# Reading a minibinder's interface with an EndoU nuclease domain

The target is an EndoU nuclease domain-containing protein from the bacterium Mobiluncus mulieris. The binding site spreads mostly over strands and loops, mixing lysines and arginines with acidic and hydrophobic side chains.

Target sequence: MGGMDEPSRYWWLTGFPSWNPDGSLPMPVLTEEILRAICFGRTDPVTKRVSGGHVWGAIPNGRGKKKHSEFPADWTPETVRDAFYHLIQDRPVIKKNRLEFTGVYLGVEITIECFFVASATETEQVHMFPVRGRGVRLWRNGKEVKVSQKRRK

The starting binder, 86 residues long: MYTYEDGKELVEEYLRKGGRFSDLGDPDLDESDPEAVEEFANAAAIFANARDDIGNADAAYRSFNDRQKALVYKLFPDEVDDAFDY

Predicted structure:
């Protein structure tokens, strides 16, 4: 995938008040470490809580989480990476410290939040998780809940 | 909006409830160290401003060092727990 120096691909970023000196938004990048956290989880050394882990079965029954979502069982880390780079091609919603992308990939509705800290030139963290879709599994307090196939209203 | 002074009040509340800086992951810290007070007060204020949006809370928490994380978890355990639901 192209880097930050491919402006024609992301031309809608120019002219926006941004975190870059030239008026552009930072280009989100999915590092291997971040992808592993999204897919298989990362344990916080202070709280011992696990964030991410959205590949099927990575966090058994959503253990220890009030709510947890899983990509369909046949999604691999490569599928997740492909979804990320497909969905960040759309225009984000811009919030204080993050870009938010939502969309559908292979029938799965996904939310992506890309965080940029002090420098605003590098992706600090990515949250990426399925919301709904065929094959998506949801857990609430250790119990599987039904996934809606339709958006509300 | 929470200020640095509000952060100091939150640190004082932690101490008033029997908390100690030495319990936050560095046993050599104590409450007379003004640099430690400033460090904790800043973290408390930053998180207090961020906690009503789970994404902002997560970003703030991840920006802290381990002892700041420990204090913030003591002050706002539900909000920190909610930030790990992603």
């Amino acid at each position: 995938m192209g880097g930050m120096d491919e402006p024609s691909r992301y031309w809608w970023l120019t002219g926006f008040p941004s975190w870059n000196p030239d008026g552009s938004l930072p280009m989100p990048v999915l590092t291997e470490e971040i992808l592993r956290a999204i897919c298989f989880g990362r344990t916080d050394p202070v709280t011992k809580r696990v964030s991410g882990g959205h590949v099927w079965g990575a966090i058994p029954n959503g253990r220890g989480k009030k709510k947890h979502s899983e990509f369909p069982a046949d999604w691999t880390p490569e599928t997740v990476r492909d979804a990320f780079y497909h969905l960040i091609q759309d225009r984000p919603v811009i919030k204080k410290n993050r870009l938010e992308f939502t969309g559908v990939y292979l029938g799965v509705e996904i939310t992506i939040e890309c965080f940029f800290v002090a420098s605003a030139t590098e992706t600090e963290q990515v949250h990426m998780f399925p919301v709904r879709g065929r094959g998506v599994r949801l857990w609430r307090n250790g119990k599987e809940v039904k996934v809606s196939q339709k958006r509300r209203k | 909006m929470y200020t640095y002074e509000d952060g100091k009040e939150l640190v004082e509340e932690y101490l008033r409830k029997g908390g100690r800086f030495s319990d936050l992951g560095d046993p050599d810290l104590d409450e007379s160290d003004p640099e430690a007070v400033e460090e904790f007060a800043n973290a408390a204020a930053i998180f207090a401003n961020a906690r009503d949006d789970i994404g902002n809370a997560d970003a703030a928490y991840r920006s802290f060092n381990d002892r700041q994380k420990a204090l913030v978890y003591k002050l706002f355990p539900d909000e920190v727990d909610d930030a790990f639901d992603y």

All structures and binding outcomes here are computed predictions, with no experimental measurements behind them. Each trial makes substitutions in the best binder so far, called the reference, and is compared with it.

## The binder's tail, helix 3 and nearby positions

Trial 1 combines Asp66 to Lys with Tyr86 to Val, and is predicted to impair binding. In the reference, Asp66 rests against target Val46, and the terminal Tyr86 lies on target His127 and Phe129. The variant cannot be placed reliably on the target. Losing the aromatic ring may matter, but either substitution could be responsible.

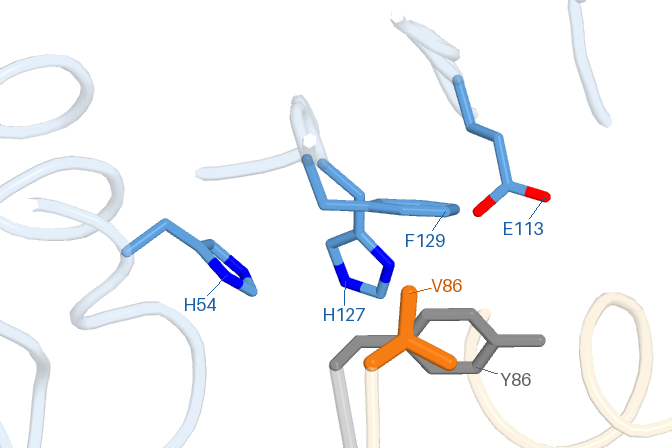
Tyr86 to Val near target His127 and Phe129, with the old side chain gray, the new one orange and target residues blue. The close-ups each come from a single predicted structure, whose polar contacts are dashed; the text goes by what most predictions agree on, which may be fewer bonds.

With Asp53 to Asn and Tyr61 to Phe, trial 2 is expected to give the target a looser partner. Asp53 only grazes target Arg98, while Tyr61 hydrogen-bonds to target Asp44. The pair removes a charge and a hydroxyl, and no dependable binding arrangement emerges to show which matters.

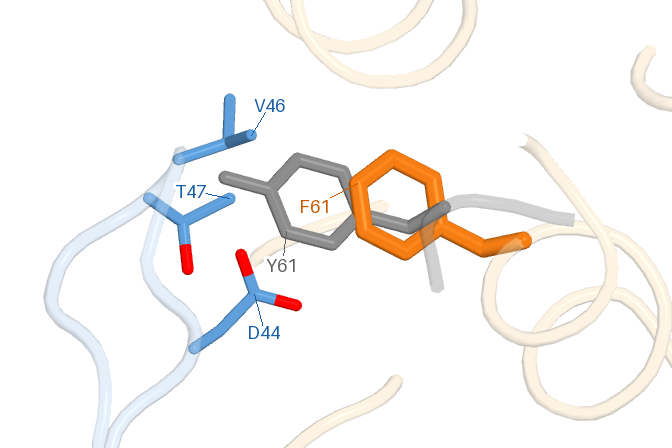
Tyr61 to Phe beside target Asp44, Val46 and Thr47.

What Asp53 to Tyr does in trial 3 is reduce predicted binding. A bulky neutral ring replaces the loop's carboxylate near target Arg98, and the binder's placement becomes uncertain. Either size or charge could explain this.

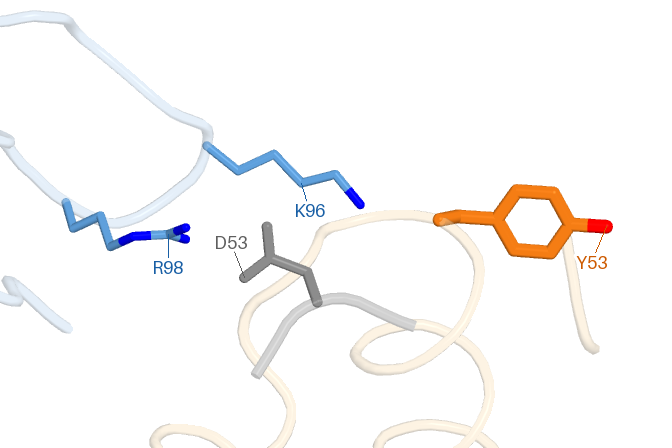
Asp53 to Tyr, overlaid on the reference pose near target Lys96 and Arg98.

In trial 4, affinity with Asp53 to Asn alone is estimated to be far below the reference, again without a trustworthy pose. Asparagine keeps aspartate's size but drops its charge, suggesting that attraction to target Arg98 counts even where direct contact is slight. This also means trial 2 cannot be blamed on Tyr61 to Phe.

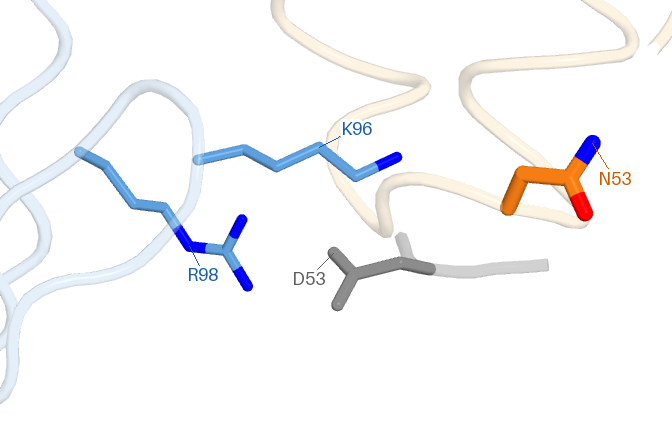
Asp53 to Asn, overlaid on the reference pose near target Lys96 and Arg98.

For trial 5, Asn56 to Phe with Asp58 to Lys, the prediction is a decline. In the reference, these helix 3 residues hydrogen-bond to target Arg98 and His127, respectively. Disturbing those bonds may be the cost, but the variant's pose is too uncertain to tell.

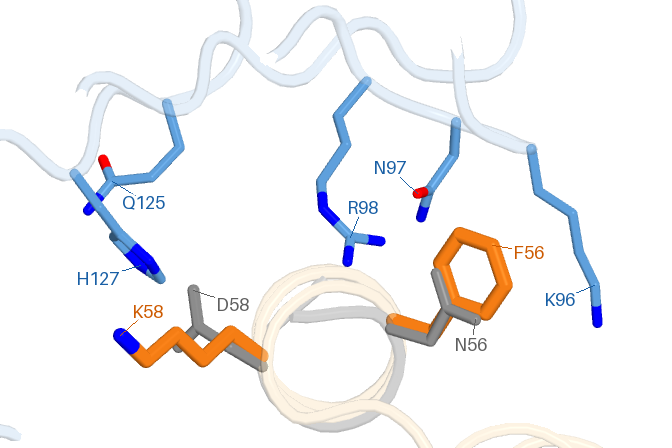
Asn56 to Phe and Asp58 to Lys, overlaid on the reference pose near target Asn97, Arg98 and His127.

## Helix 3 and the surface around target Phe115

Trial 6 pairs Asn56 to Asp with Arg62 to Leu, and greatly improves predicted binding. Position 56 trades its hydrogen bond to target Arg98 for salt bridges with target Lys96 and Arg98, plus a hydrogen bond to neighboring Asn97. Arg62 sits near the like-charged target Arg42, whereas Leu62 nestles against target Phe115, Val117 and Glu124, its backbone hydrogen-bonding to target Ser119.

Better charge matching and hydrophobic packing probably contribute, though their shares are unknown. Both substitutions are carried forward.

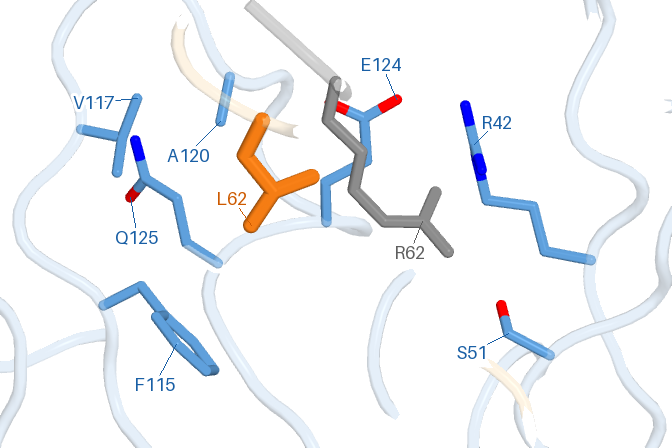
Arg62 to Leu among target Arg42, Phe115, Val117 and Glu124.

If Ala59 to Leu is added, as in trial 7, the binder is expected to be a far looser partner. Alanine fits against target Asn97 and Phe115. Leucine swaps the latter for target Val117, and the binder shifts. Its Asp53 and Asp56 lose their salt bridges to target Arg98, although its Asp58 gains one. The larger side chain seems to push the helix out of position.

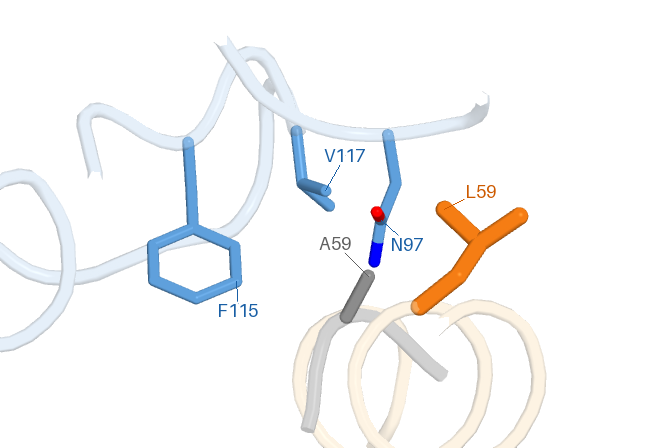
Ala59 to Leu beside target Asn97, Phe115 and Val117.

## Across helices 3 to 5 and the tail

The computed effect of Lys69 to Thr with Tyr86 to Gln, in trial 8, is weaker binding. Position 69 still touches target Val46. Gln86 stays on target Phe129 but lacks tyrosine's contact with target Arg152. As in trial 1, an aromatic tail looks useful, although it is not tested alone.

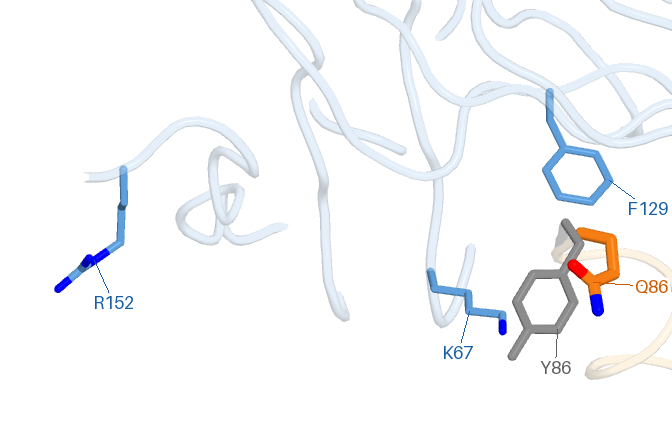
Tyr86 to Gln near target Lys67, Phe129 and Arg152.

In trial 9, Asp58 to Lys with Asp82 to Gln has a higher estimated affinity than the reference. Asp58 bridges to target Arg152 but lies close to the negative target Glu113. Lys58 forms a salt bridge with that glutamate, lies along target Phe115 and His127, and keeps the hydrogen bond to the histidine. Gln82 gives up a salt bridge to target Lys66 and just brushes target Lys67.

Turning repulsion into attraction is a plausible explanation, though Lys58 is not isolated and accompanies a decline in trial 5 alongside Phe56. Both substitutions join the reference.

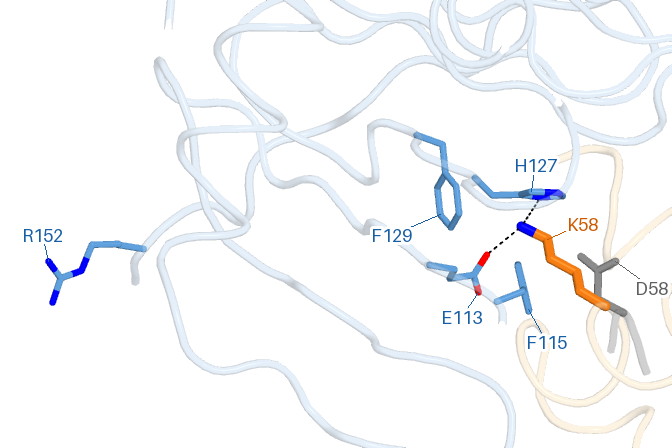
Asp58 to Lys among target Glu113, Phe115, His127 and Arg152.

For Asp56 to Tyr, trial 10 predicts a drop in affinity. The ring leans on target Asn97, but the salt bridge to target Arg98 disappears. Packing appears to be a poor exchange for charge here.

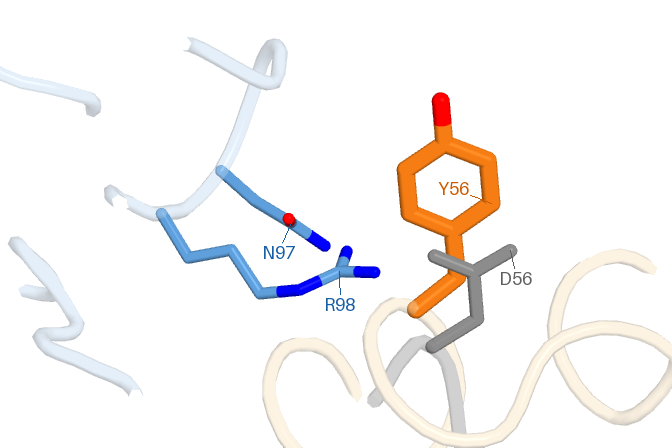
Asp56 to Tyr beside target Asn97 and Arg98.

Trial 11, Asp81 to Trp, leaves predicted binding about where it is. Tryptophan stays against target Arg49 without aspartate's salt bridge, reaches target Lys66 and hydrogen-bonds to the backbone of target Gly64. Binder Asp85 also loses its bridge to that arginine. Gains and losses seem to cancel, and the reference keeps Asp81.

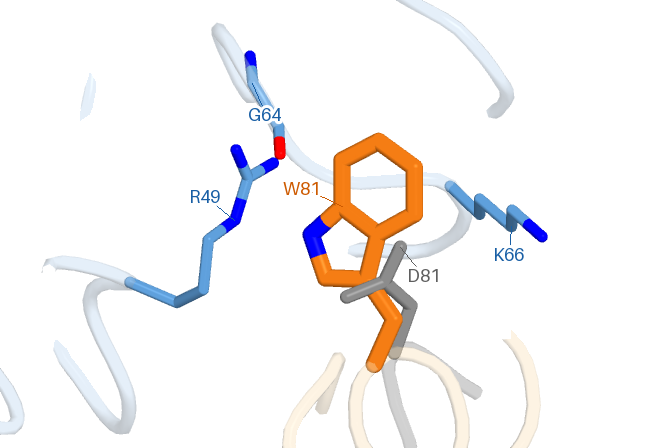
Asp81 to Trp near target Arg49, Gly64 and Lys66.

With Tyr73 to Leu in helix 4, trial 12 is modelled as a looser partner. Both side chains touch target Thr47, so the local contacts do not explain the decline. Farther away, binder Asp85 loses contacts with target Arg49 and Lys65, which may contribute.

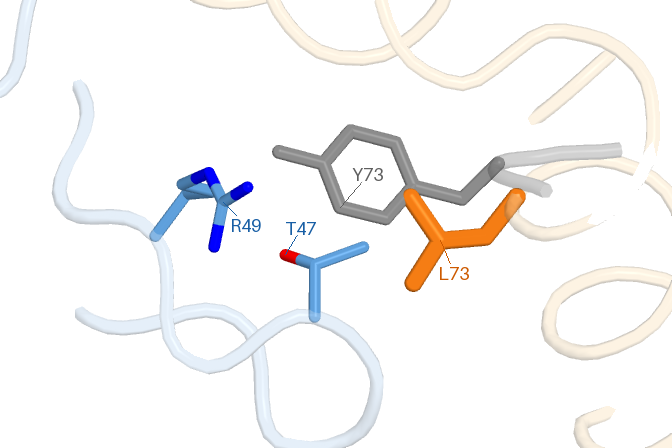
Tyr73 to Leu beside target Thr47 and Arg49.

What Ala59 to Tyr and Asp85 to Tyr do in trial 13 is sharply reduce predicted binding. Tyr59 keeps alanine's neighbors and adds target Val117. Tyr85 hydrogen-bonds to target Asp44 and Thr47 but forfeits salt bridges with target Arg49 and Lys65. Crowding at 59, lost charge at 85, or both may outweigh the new contacts.

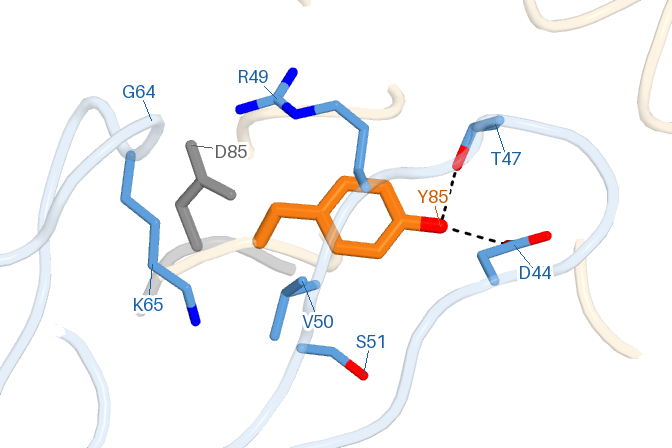
Asp85 to Tyr among target Asp44, Thr47, Arg49 and Lys65.

## Helix 3 and the binder's loops

In trial 14, affinity with Phe64 to Leu is estimated to exceed the reference. Either loop residue merely skims target Ser119, so the contacts offer no explanation. Leu64 is carried forward.

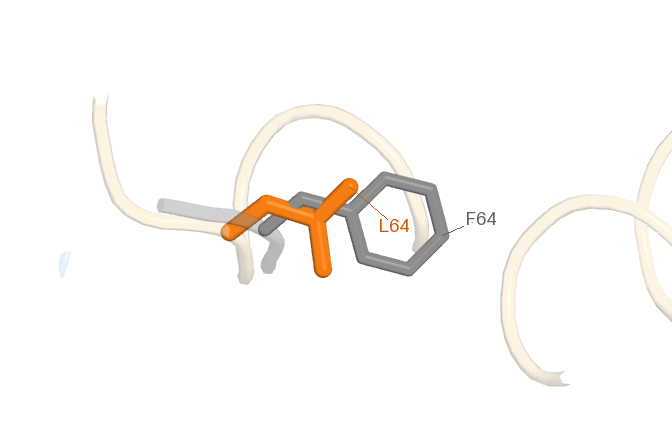
Phe64 to Leu, with no target residue close enough to be drawn.

For trial 15, Ala59 to Arg with Asp78 to Gln, the prediction is a steep decline. Arg59 leaves target Phe115 for target Phe116, hydrogen-bonding to its backbone, while Gln78 in helix 5 loses the salt bridge to target Lys66. Bulk at 59 is again a suspect, as is a less negative binder facing basic residues.

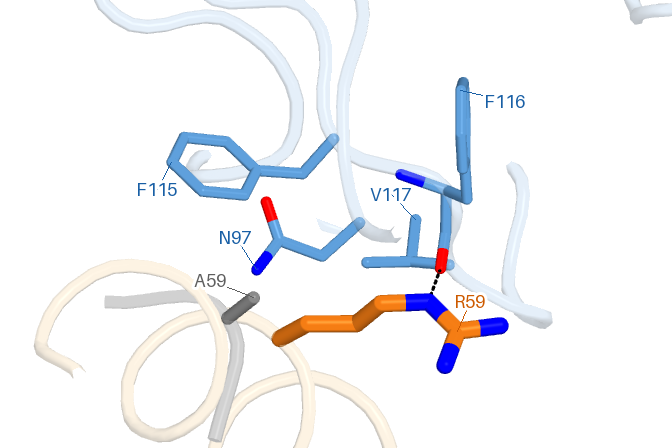
Ala59 to Arg near target Asn97, Phe115 and Phe116.

Trial 16 brings together Asp53 to Trp and Leu62 to Lys, and impairs computed binding. Trp53 loses the salt bridge to target Arg98 and finds no lasting replacement. Lys62 retains leucine's contact with target Phe115 and gains a salt bridge to target Glu122. Earlier results point toward position 53, though burying a lysine could also carry a cost.

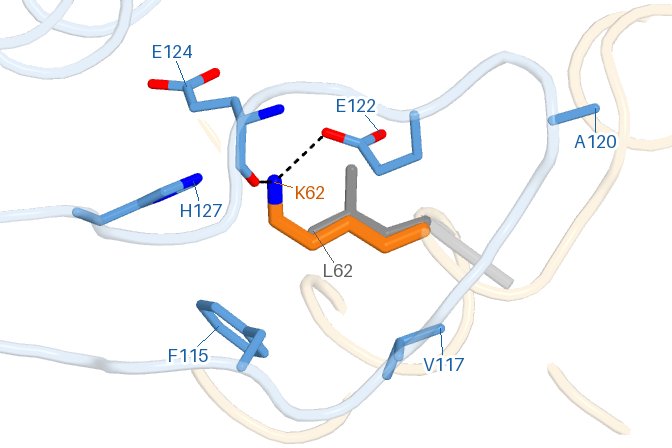
Leu62 to Lys among target Phe115, Glu122, Glu124 and His127.

Given Asp56 to Asn and Ala59 to Glu in trial 17, the target is expected to find an essentially unchanged partner. Asn56 keeps only a hydrogen bond to target Arg98, but Glu59 takes over the salt bridge while staying against target Asn97 and Phe115. The charge seems able to move, and position 59 evidently can accommodate a larger residue in this setting. Neither substitution is kept.

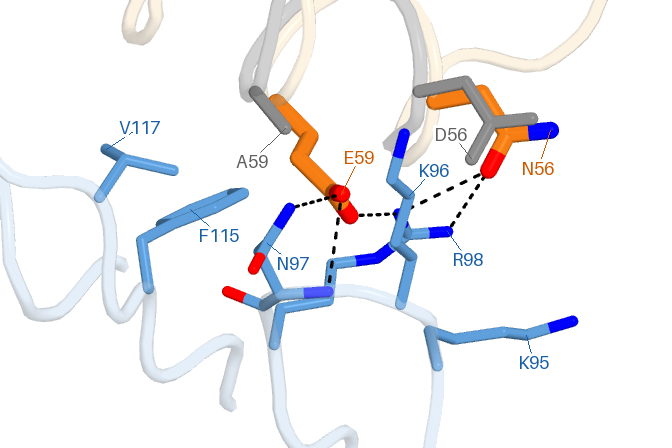
Ala59 to Glu and Asp56 to Asn near target Asn97, Arg98 and Phe115.

In trial 18, the predicted effect of Asp53 to Asn with Asp85 to Gly is reduced binding. Asn53 replaces the salt bridge to target Arg98 with a hydrogen bond. Gly85 makes a backbone hydrogen bond to target Lys65 but cannot bridge to target Arg49. Both remove negative charge opposite arginines, a likely reason for the decline.

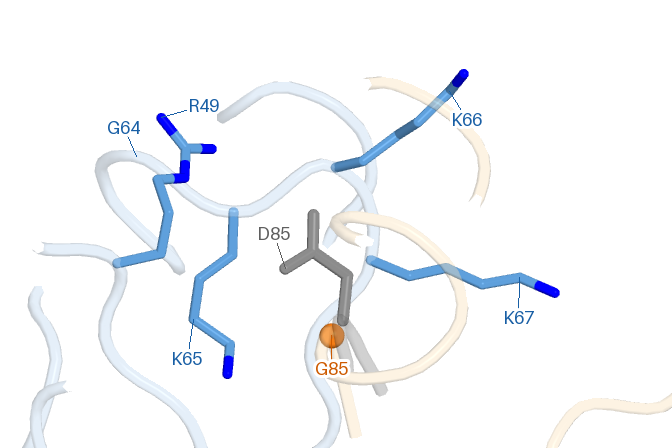
Asp85 to Gly near target Arg49, Lys65 and Lys66.

## The whole interface

The best design overall comes from trial 14 and carries Asn56 to Asp, Asp58 to Lys, Arg62 to Leu, Phe64 to Leu and Asp82 to Gln. It is predicted to bind far better than the start, with a confidently modelled interface.

Its sequence: MYTYEDGKELVEEYLRKGGRFSDLGDPDLDESDPEAVEEFANAAAIFANARDDIGDAKAAYLSLNDRQKALVYKLFPDEVDQAFDY

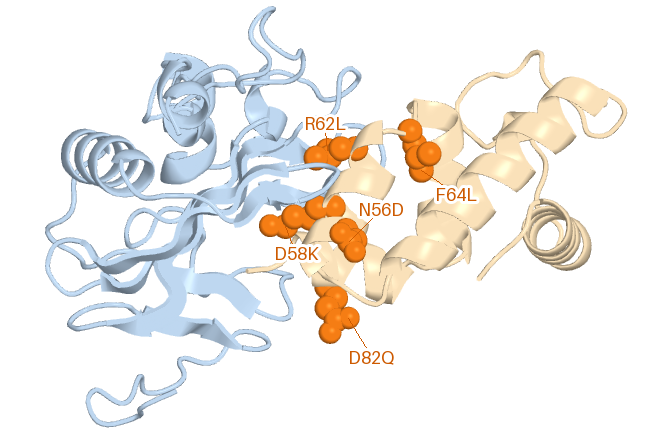
The final complex, with the target pale blue, the binder pale orange and side chains that differ from the start shown as orange spheres.

The predictions favor charges matched to each patch of the target. Binder Asp53 and Asp56 face target Arg98, and binder Asp78 and Asp85 meet target Lys66 and Arg49, while Lys58 answers target Glu113. Near target Phe115, they favor a small Ala59 and a hydrophobic Leu62, with leucine also preferred at 64. Binder tyrosines 61, 73 and 86 cover target Asp44, Thr47 and Phe129, respectively. Support for positions 58, 61, 62, 78, 85 and 86 comes only from paired substitutions, and position 81 accepts either aspartate or tryptophan.

The same predictions argue against neutralizing Asp53, removing the charge at 56 without a nearby replacement, or trimming the aromatic rings at 73 and 86. They most consistently disfavor variants with a bulky hydrophobic or positive side chain at 59.